User: The target is a bacterial CsbD-like domain-containing protein, with this sequence: MSLSDKIGNKAEELGGKAKEVTGETVGDERLADEGRADQAKAALKDGVEKVKDAVGGIVDDVAKHLKK
The starting design is a 90-residue minibinder: SPFSEEDLKFFKKLKDFVDKTSDKIIAYIDDPDATAEEVDAFVAEAEAEADGLLPENQPGPSKDSPAAKILNLIINTFKKFLKLFKKLFN

Predicted structure:
């Protein structure tokens, strides 16, 4: 598996997570529920942390590959 | 390598933006005094900055290159989280 494929798979997985989180938690009626609001907060925190991790990993992987 | 030093520069720009913006999102979520007005203003600015990082809006990776595709996917994914964040406060 090439570096481009590994990084692309990370990006695709992240896109799928975003669709899951936004499809499960985004709805005006759903956010009105107190339990749903807490779930939306947790999912959002998790989602942005995963984006941070994915981008950081991409930077590290690309930088490592370029220095060979 | 399918990635250049120039591509790395764009990934680093994206990393800096995502890191600072994510940290502020988390801080807003935990701030009992945060208002919808503050969040709306922050999201508008963050969406504009994200759009400026898109390959079609700056000199950089070829639009069809692996780097450009990855940048688009991550930026558009992050914009979805920005919209959810805005909705959380409305």
């Amino acid at each position: 598996m090439s570096l481009s494929d590994k990084i692309g798979n990370k990006a695709e997985e992240l896109g799928g997570k975003a669709k899951e989180v936004t499809g499960e938690t985004v709805g005006d009626e759903r956010l009105a529920d107190e339990g749903r609001a807490d779930q939306a907060k947790a999912a959002l925190k998790d989602g942005v942390e995963k984006v941070k991790d994915a981008v950081g990993g991409i930077v590290d992987d690309v930088a490592k590959h370029l220095k060979k | 390598s399918p990635f250049s030093e120039e591509d790395l520069k764009f990934f680093k720009k994206l990393k800096d933006f995502v890191d600072k913006t994510s940290d502020k999102i988390i801080a807003y979520i935990d701030d009992p005094d945060a208002t919808a007005e503050e969040v709306d203003a922050f999201v508008a600015e963050a969406e504009a900055e994200a759009d400026g990082l898109l390959p079609e809006n700056q000199p950089g990776p070829s639009k069809d290159s692996p780097a450009a595709k990855i940048l688009n996917l991550i930026i558009n994914t992050f914009k979805k989280f920005l919209k959810l964040f805005k909705k959380l406060f409305n």
Where do they meet?

Model: The binder's first and third helices and N-terminal loop lie against a mostly helical site. The target offers nonpolar side chains such as Ile7, Leu44, Val48, Val51 and Val62, along with charged Lys41, Lys45 and Lys52. All structures and binding effects here are computed, not measured. Substitutions always refer to the binder, and each variant is compared with the incumbent, the best design so far.

User: What does E5A+F85L+L88F do?

Model: Predicted binding is essentially unchanged, so the starting design stays. Ala5 and Leu85 only graze target Leu66 and Leu44, respectively, while Phe88 extends beyond target Lys41 to Ala40 and Leu44. The losses and gains may cancel.

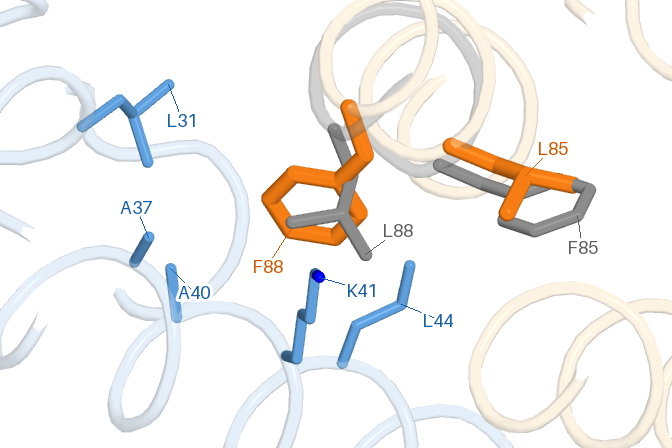
L88F and F85L near target Ala40, Lys41 and Leu44, with old side chains gray, new ones orange and target residues blue. Each close-up shows one of several predicted models, with close polar atoms joined by dashes; some don't hold up in repeat predictions, and the text doesn't count them.

User: And F3S+L8V+I70Q?

Model: It ranks worse. Ser3 gives up the phenylalanine's contacts with target Leu3, Ser4, Ile7 and Val62, and the shorter Val8 misses target Val59 and Ala63. Gln70 adds a hydrogen bond to the target's Ser4 backbone, apparently too little to offset the lost nonpolar packing.

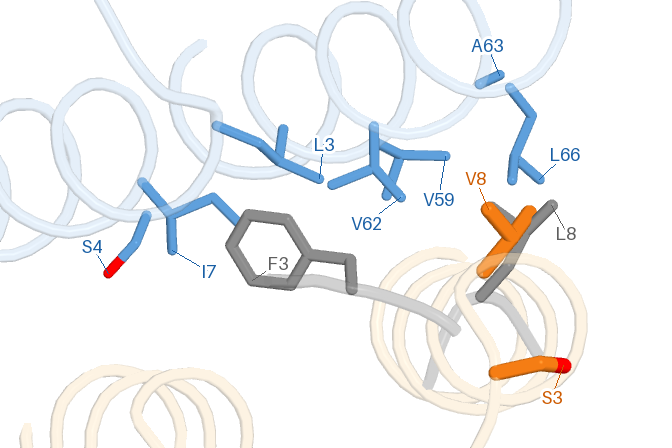
L8V and F3S beside target Leu3, Ile7, Val59 and Val62.

User: What about D19F+D30E+F81Y?

Model: This is expected to enhance affinity, and it becomes the incumbent. Phe19 rests against target Lys52, which the aspartate only brushed, and Glu30 preserves the salt bridge to target Lys45. Tyr81 trades target Val21 for Thr22 while keeping its other partners. No substitution can be credited alone.

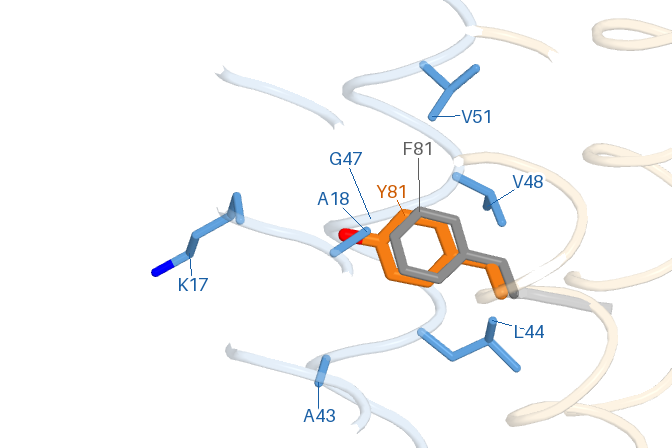
F81Y among target Ala18, Leu44, Val48 and Val51.

User: Next, F11L+L14Y+I29Y+L84Y?

Model: Predicted binding is greatly reduced. Leu11 loses target Ile58, and Tyr14 loses target Val55. Tyr29 and Tyr84 form hydrogen bonds to the target backbone, but the former leaves target Leu44 and Lys45 and the latter leaves Val26. The rings may fit poorly where aliphatic side chains sat.

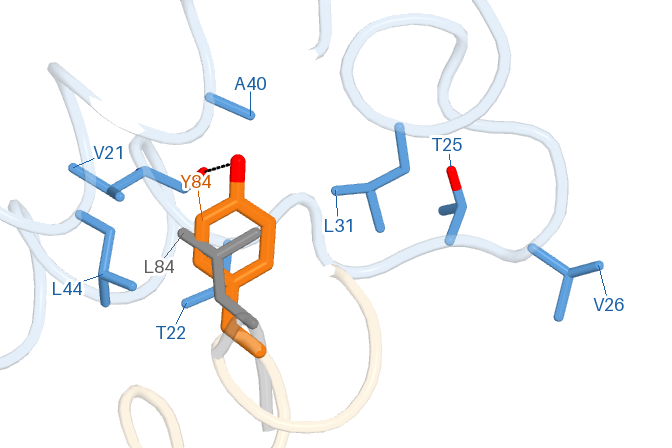
L84Y near target Val21, Thr22, Val26 and Leu44.

User: How does I25Y+L84I+F85L fare?

Model: It ranks about level, and the incumbent stays. Tyr25 adds target Val48 to its Leu44 contact, while Ile84 exchanges target Val26 for Val21. Leu85 has no lasting contact, suggesting that the ring at 85 is dispensable.

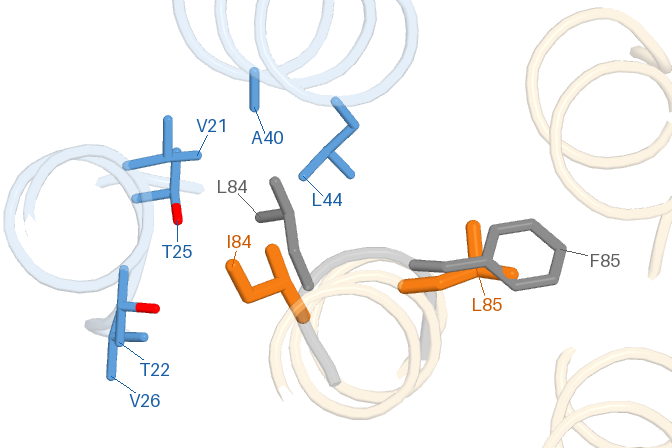
L84I and F85L near target Val21, Thr22 and Leu44.

User: And F19E+I26L+K80E?

Model: Predicted binding hardly changes, so nothing carries forward. Glu19 makes little contact with target Lys52 despite their opposite charges. Leu26 adds target Lys45, and Glu80 gains a hydrogen bond to target Thr22, which may compensate.

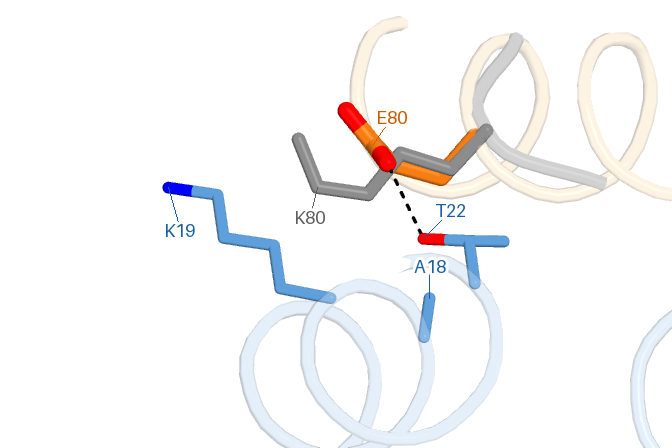
K80E beside target Ala18, Lys19 and Thr22.

User: What happens with E5Q+L14K+T77V?

Model: It is expected to reduce affinity. Gln5 loosens from target Leu66, and Lys14 loses target Val55. Valine resembles threonine in shape but lacks its hydroxyl, and Val77 loses both the hydrogen bond to the target's Gly15 backbone and the packing around target Leu14.

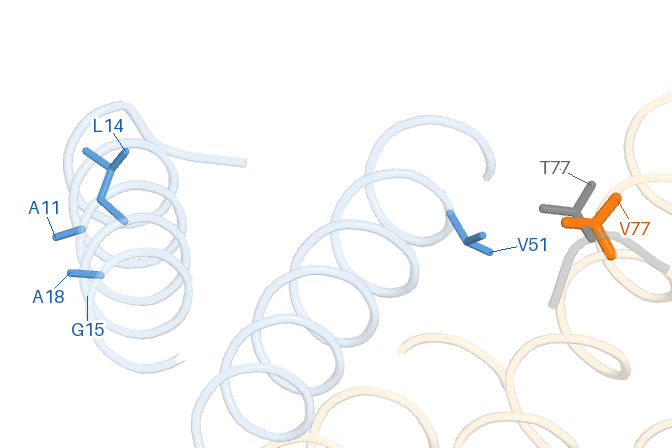
T77V near target Leu14, Gly15 and Ala18.

User: What about P2D+K69Y+K80F?

Model: Predicted binding is improved, making this the incumbent. Asp2 hydrogen-bonds to target Ser2 and Ser4. Tyr69 reaches target Glu12 with a hydrogen bond, where lysine had no steady partner. Phe80 keeps target Ala18 and Lys19 and adds Thr22, also bonding to it through the binder's backbone. All three plausibly contribute.

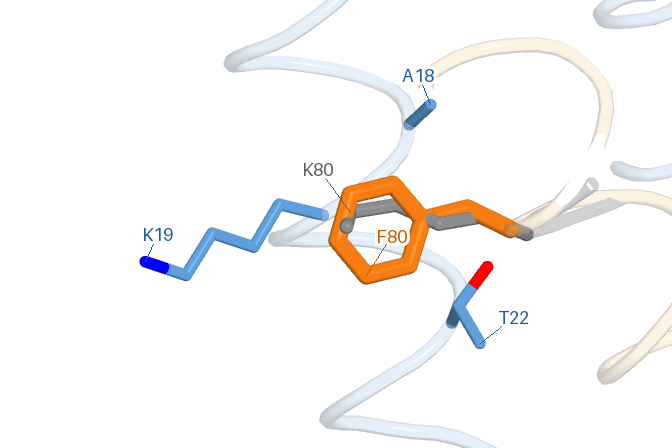
K80F against target Ala18, Lys19 and Thr22.

User: And D31N+Y81I+F85L?

Model: This ranks far worse. Position 31 stays clear of the target, and Leu85 only skims target Leu44. Ile81 retains target Gly47 and Val48 but loses Ala18, Leu44 and Val51. Since F85L was tolerated earlier, position 81 is the likelier cause.

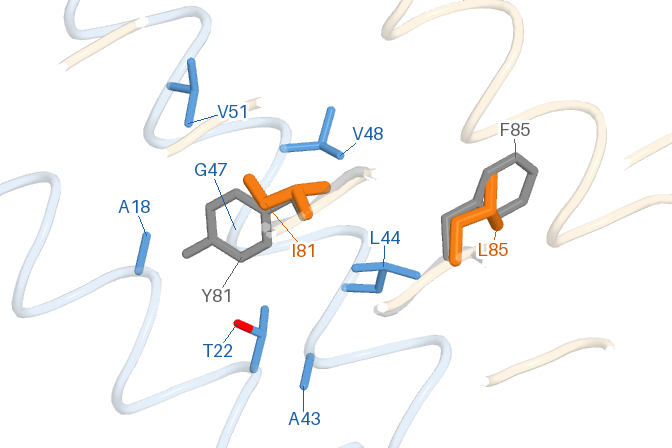
Y81I and F85L near target Ala18, Leu44 and Val51.

User: How about I74V+F80L+Y81E?

Model: Predicted binding is about the same, and the incumbent remains. Val74 loosens from target Ala11 and Ile58, while Leu80 keeps the packing but not the hydrogen bond to target Thr22. Glu81 loses the same partners as Ile81, so lost contacts alone cannot explain the different outcomes, and a ring at 81 does not appear essential.

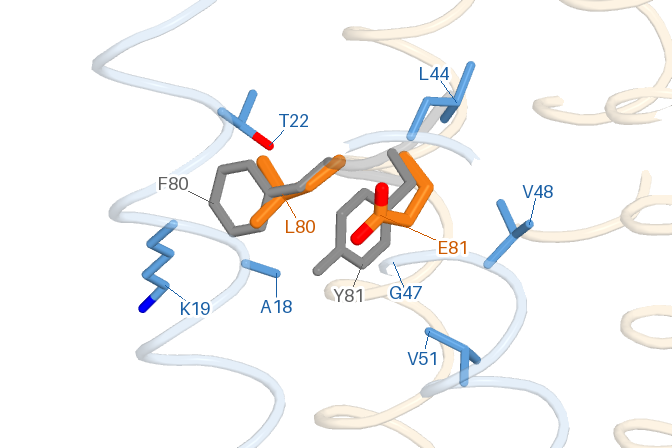
Y81E and F80L near target Thr22, Gly47 and Val48.

User: What does F3I+F19L+P66F+L88I do?

Model: It ranks worse. Ile3 retains only target Val62, and neighbouring Asp2 lets go of target Ser4. Leu19 and Ile88 keep their predecessors' partners, while Phe66 adds target Ile7 and Gly8. That points tentatively to the loosened N-terminal loop.

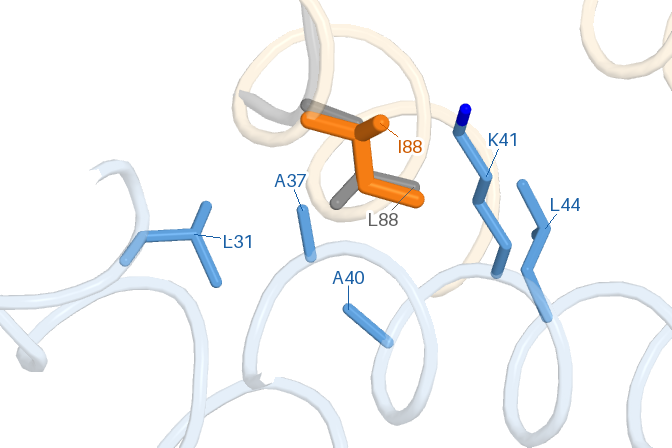
L88I beside target Ala40, Lys41 and Leu44.

User: And I70V+Y81F+L88G?

Model: This is expected to reduce affinity sharply. Val70 loses target Gly8, while Phe81 keeps the tyrosine's partners and adds target Val21. Gly88 abandons target Ala40, Lys41 and Leu44. Glycine also tends to destabilize helices, making it the main suspect.

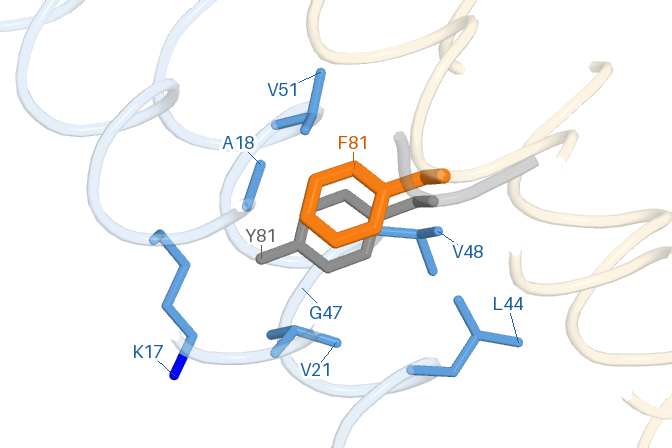
Y81F among target Ala18, Val21, Leu44 and Val48.

User: What about P66I+L73Q+F78M+F85L?

Model: It ranks better and takes over as incumbent. Ile66, Gln73 and Leu85 keep the existing contacts with target Ser4, Ala11, Glu12 and Leu44, while Met78 holds target Val51 but loses Val48. These contacts do not explain the gain, though replacing proline might steady the third helix.

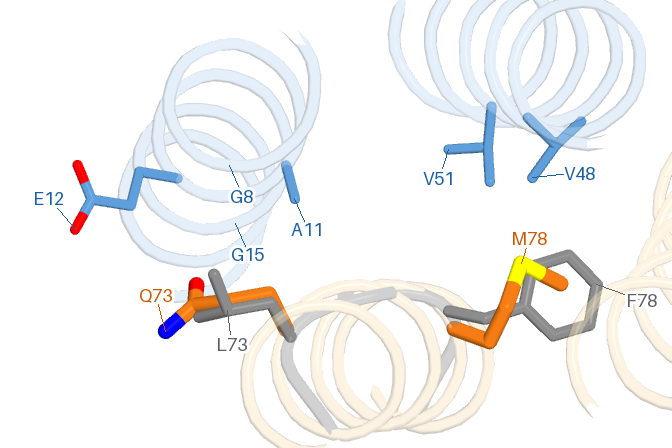
L73Q and F78M near target Ala11, Glu12 and Val51.

User: Next, F3I+Y69F+K87L+L88N?

Model: Predicted binding is much reduced. Ile3 loses target Ser4, Ile7 and Val62. Phe69, lacking a hydroxyl, shifts from target Glu12 to Ala11 and Gly15. Leu87 and Asn88 both disengage, giving up target Val26, Leu31, Ala40 and Lys41. Both ends of the interface seem weakened.

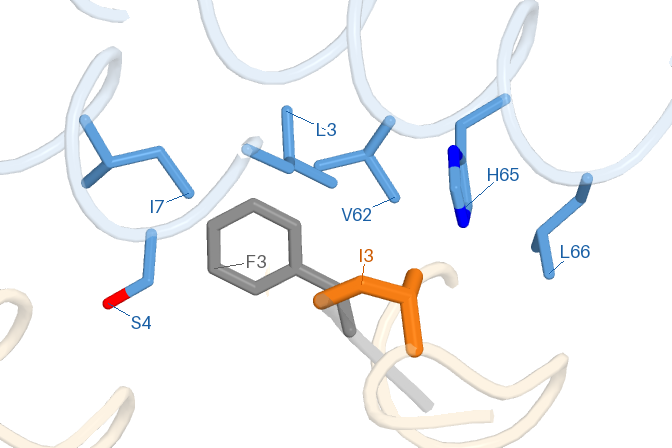
F3I near target Leu3, Ile7, Val62 and Leu66.

User: And I29W+L84H+L88H?

Model: It ranks far worse. Trp29 trades target Lys45 for Leu44, His84 moves from target Thr25 and Leu44 to Thr22, and His88 finds no stable partner. Polar rings probably substitute poorly for leucines on this largely nonpolar patch.

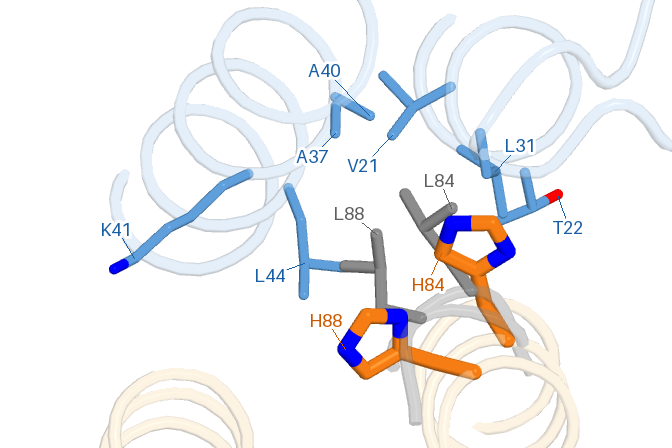
L84H and L88H near target Thr22, Leu31 and Leu44.

User: How does F19D+I70P+Y81P fare?

Model: A large reduction in affinity is expected. Asp19 still meets target Lys52, but Pro70 keeps only target Ile7 and Pro81 only target Val48. Prolines interrupt a helix's backbone hydrogen bonds, so the third helix may be distorted.

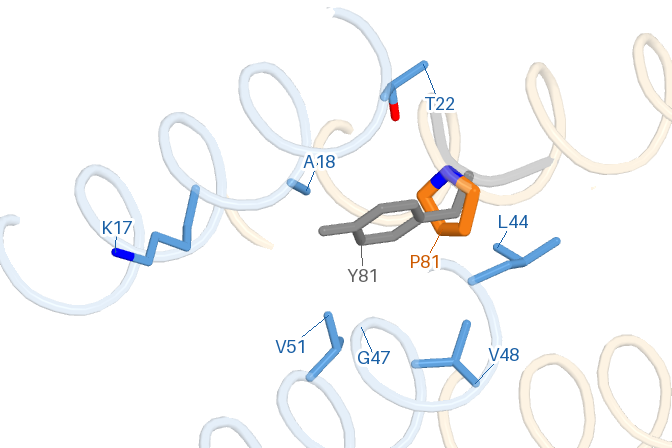
Y81P near target Ala18, Leu44 and Val48.

User: What about S1I+I25E+F80N?

Model: Predicted binding is reduced. Ile1 loses an already faint contact, and Asn80 keeps the backbone hydrogen bond to target Thr22 but loses Lys19. Glu25 retreats from target Leu44 and Val48, nonpolar neighbours that probably disfavor its charge.

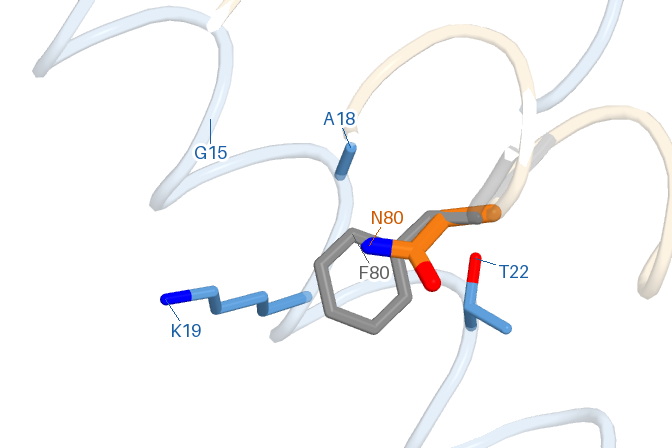
F80N beside target Ala18, Lys19 and Thr22.

User: And S22W+K87M+L88Y?

Model: This ranks far worse. Trp22 gains a hydrogen bond to target Glu49, but adjacent Asp23 loses its salt bridge to target Lys52, perhaps through crowding. Met87 loses target Val26 and only brushes Leu31, while Tyr88 exchanges target Leu31 and Ala40 for Ala37.

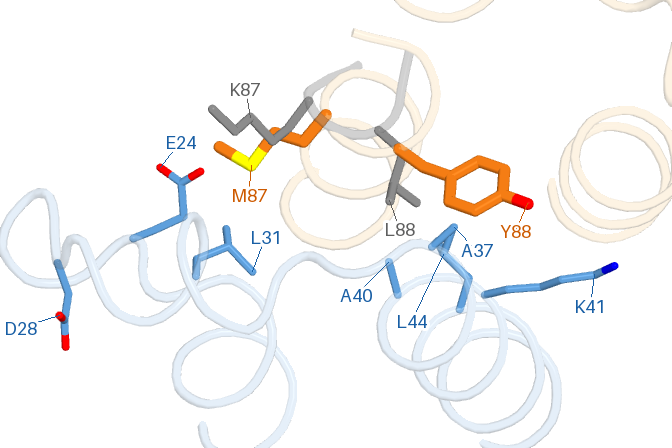
L88Y and K87M near target Leu31, Ala37 and Lys41.

User: Which design is best overall?

Model: The one combining D19F+D30E+F81Y, P2D+K69Y+K80F and P66I+L73Q+F78M+F85L. It ranks far better than the start and has a confidently predicted interface.
Its sequence is: SDFSEEDLKFFKKLKDFVFKTSDKIIAYIEDPDATAEEVDAFVAEAEAEADGLLPENQPGPSKDSIAAYILNQIINTMKFYLKLLKKLFN

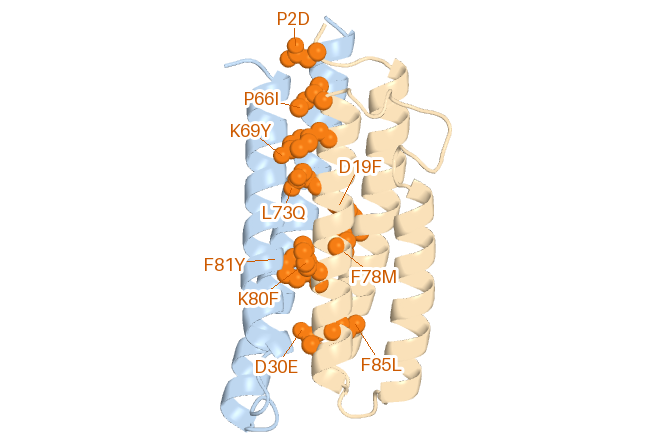
The whole final complex, with the target pale blue, the binder pale orange and side chains that differ from the start as orange spheres.

User: What does this target want from a binder?

Model: The predictions favor broad nonpolar coverage, although grouped substitutions leave individual roles uncertain. At one end, binder Phe3, Leu8 and Phe11 gather around target Val62, and Ile70 meets target Ile7. At the other, aliphatic Ile29, Leu84 and Leu88 cover the patch around target Lys41 and Leu44. Between them, binder position 25 suits a hydrophobic side chain, and Tyr81 spans target Ala18 to Val51, though glutamate is tolerated there in one combination.

Polar contacts supplement this packing: binder Asp23 and Glu30 pair with target Lys52 and Lys45, and the hydroxyls of binder Tyr69 and Thr77 bond to target Glu12 and the Gly15 backbone. Phenylalanines at 19 and 80 arrive in variants that rank better, but both positions allow alternatives, as does 85.

The predictions argue against shrinking Phe3, placing large rings at 29 or 84, putting glycine or polar residues at 88, and introducing prolines into the third helix. They also disfavor variants that give up nonpolar packing at several positions, even when a new hydrogen bond forms.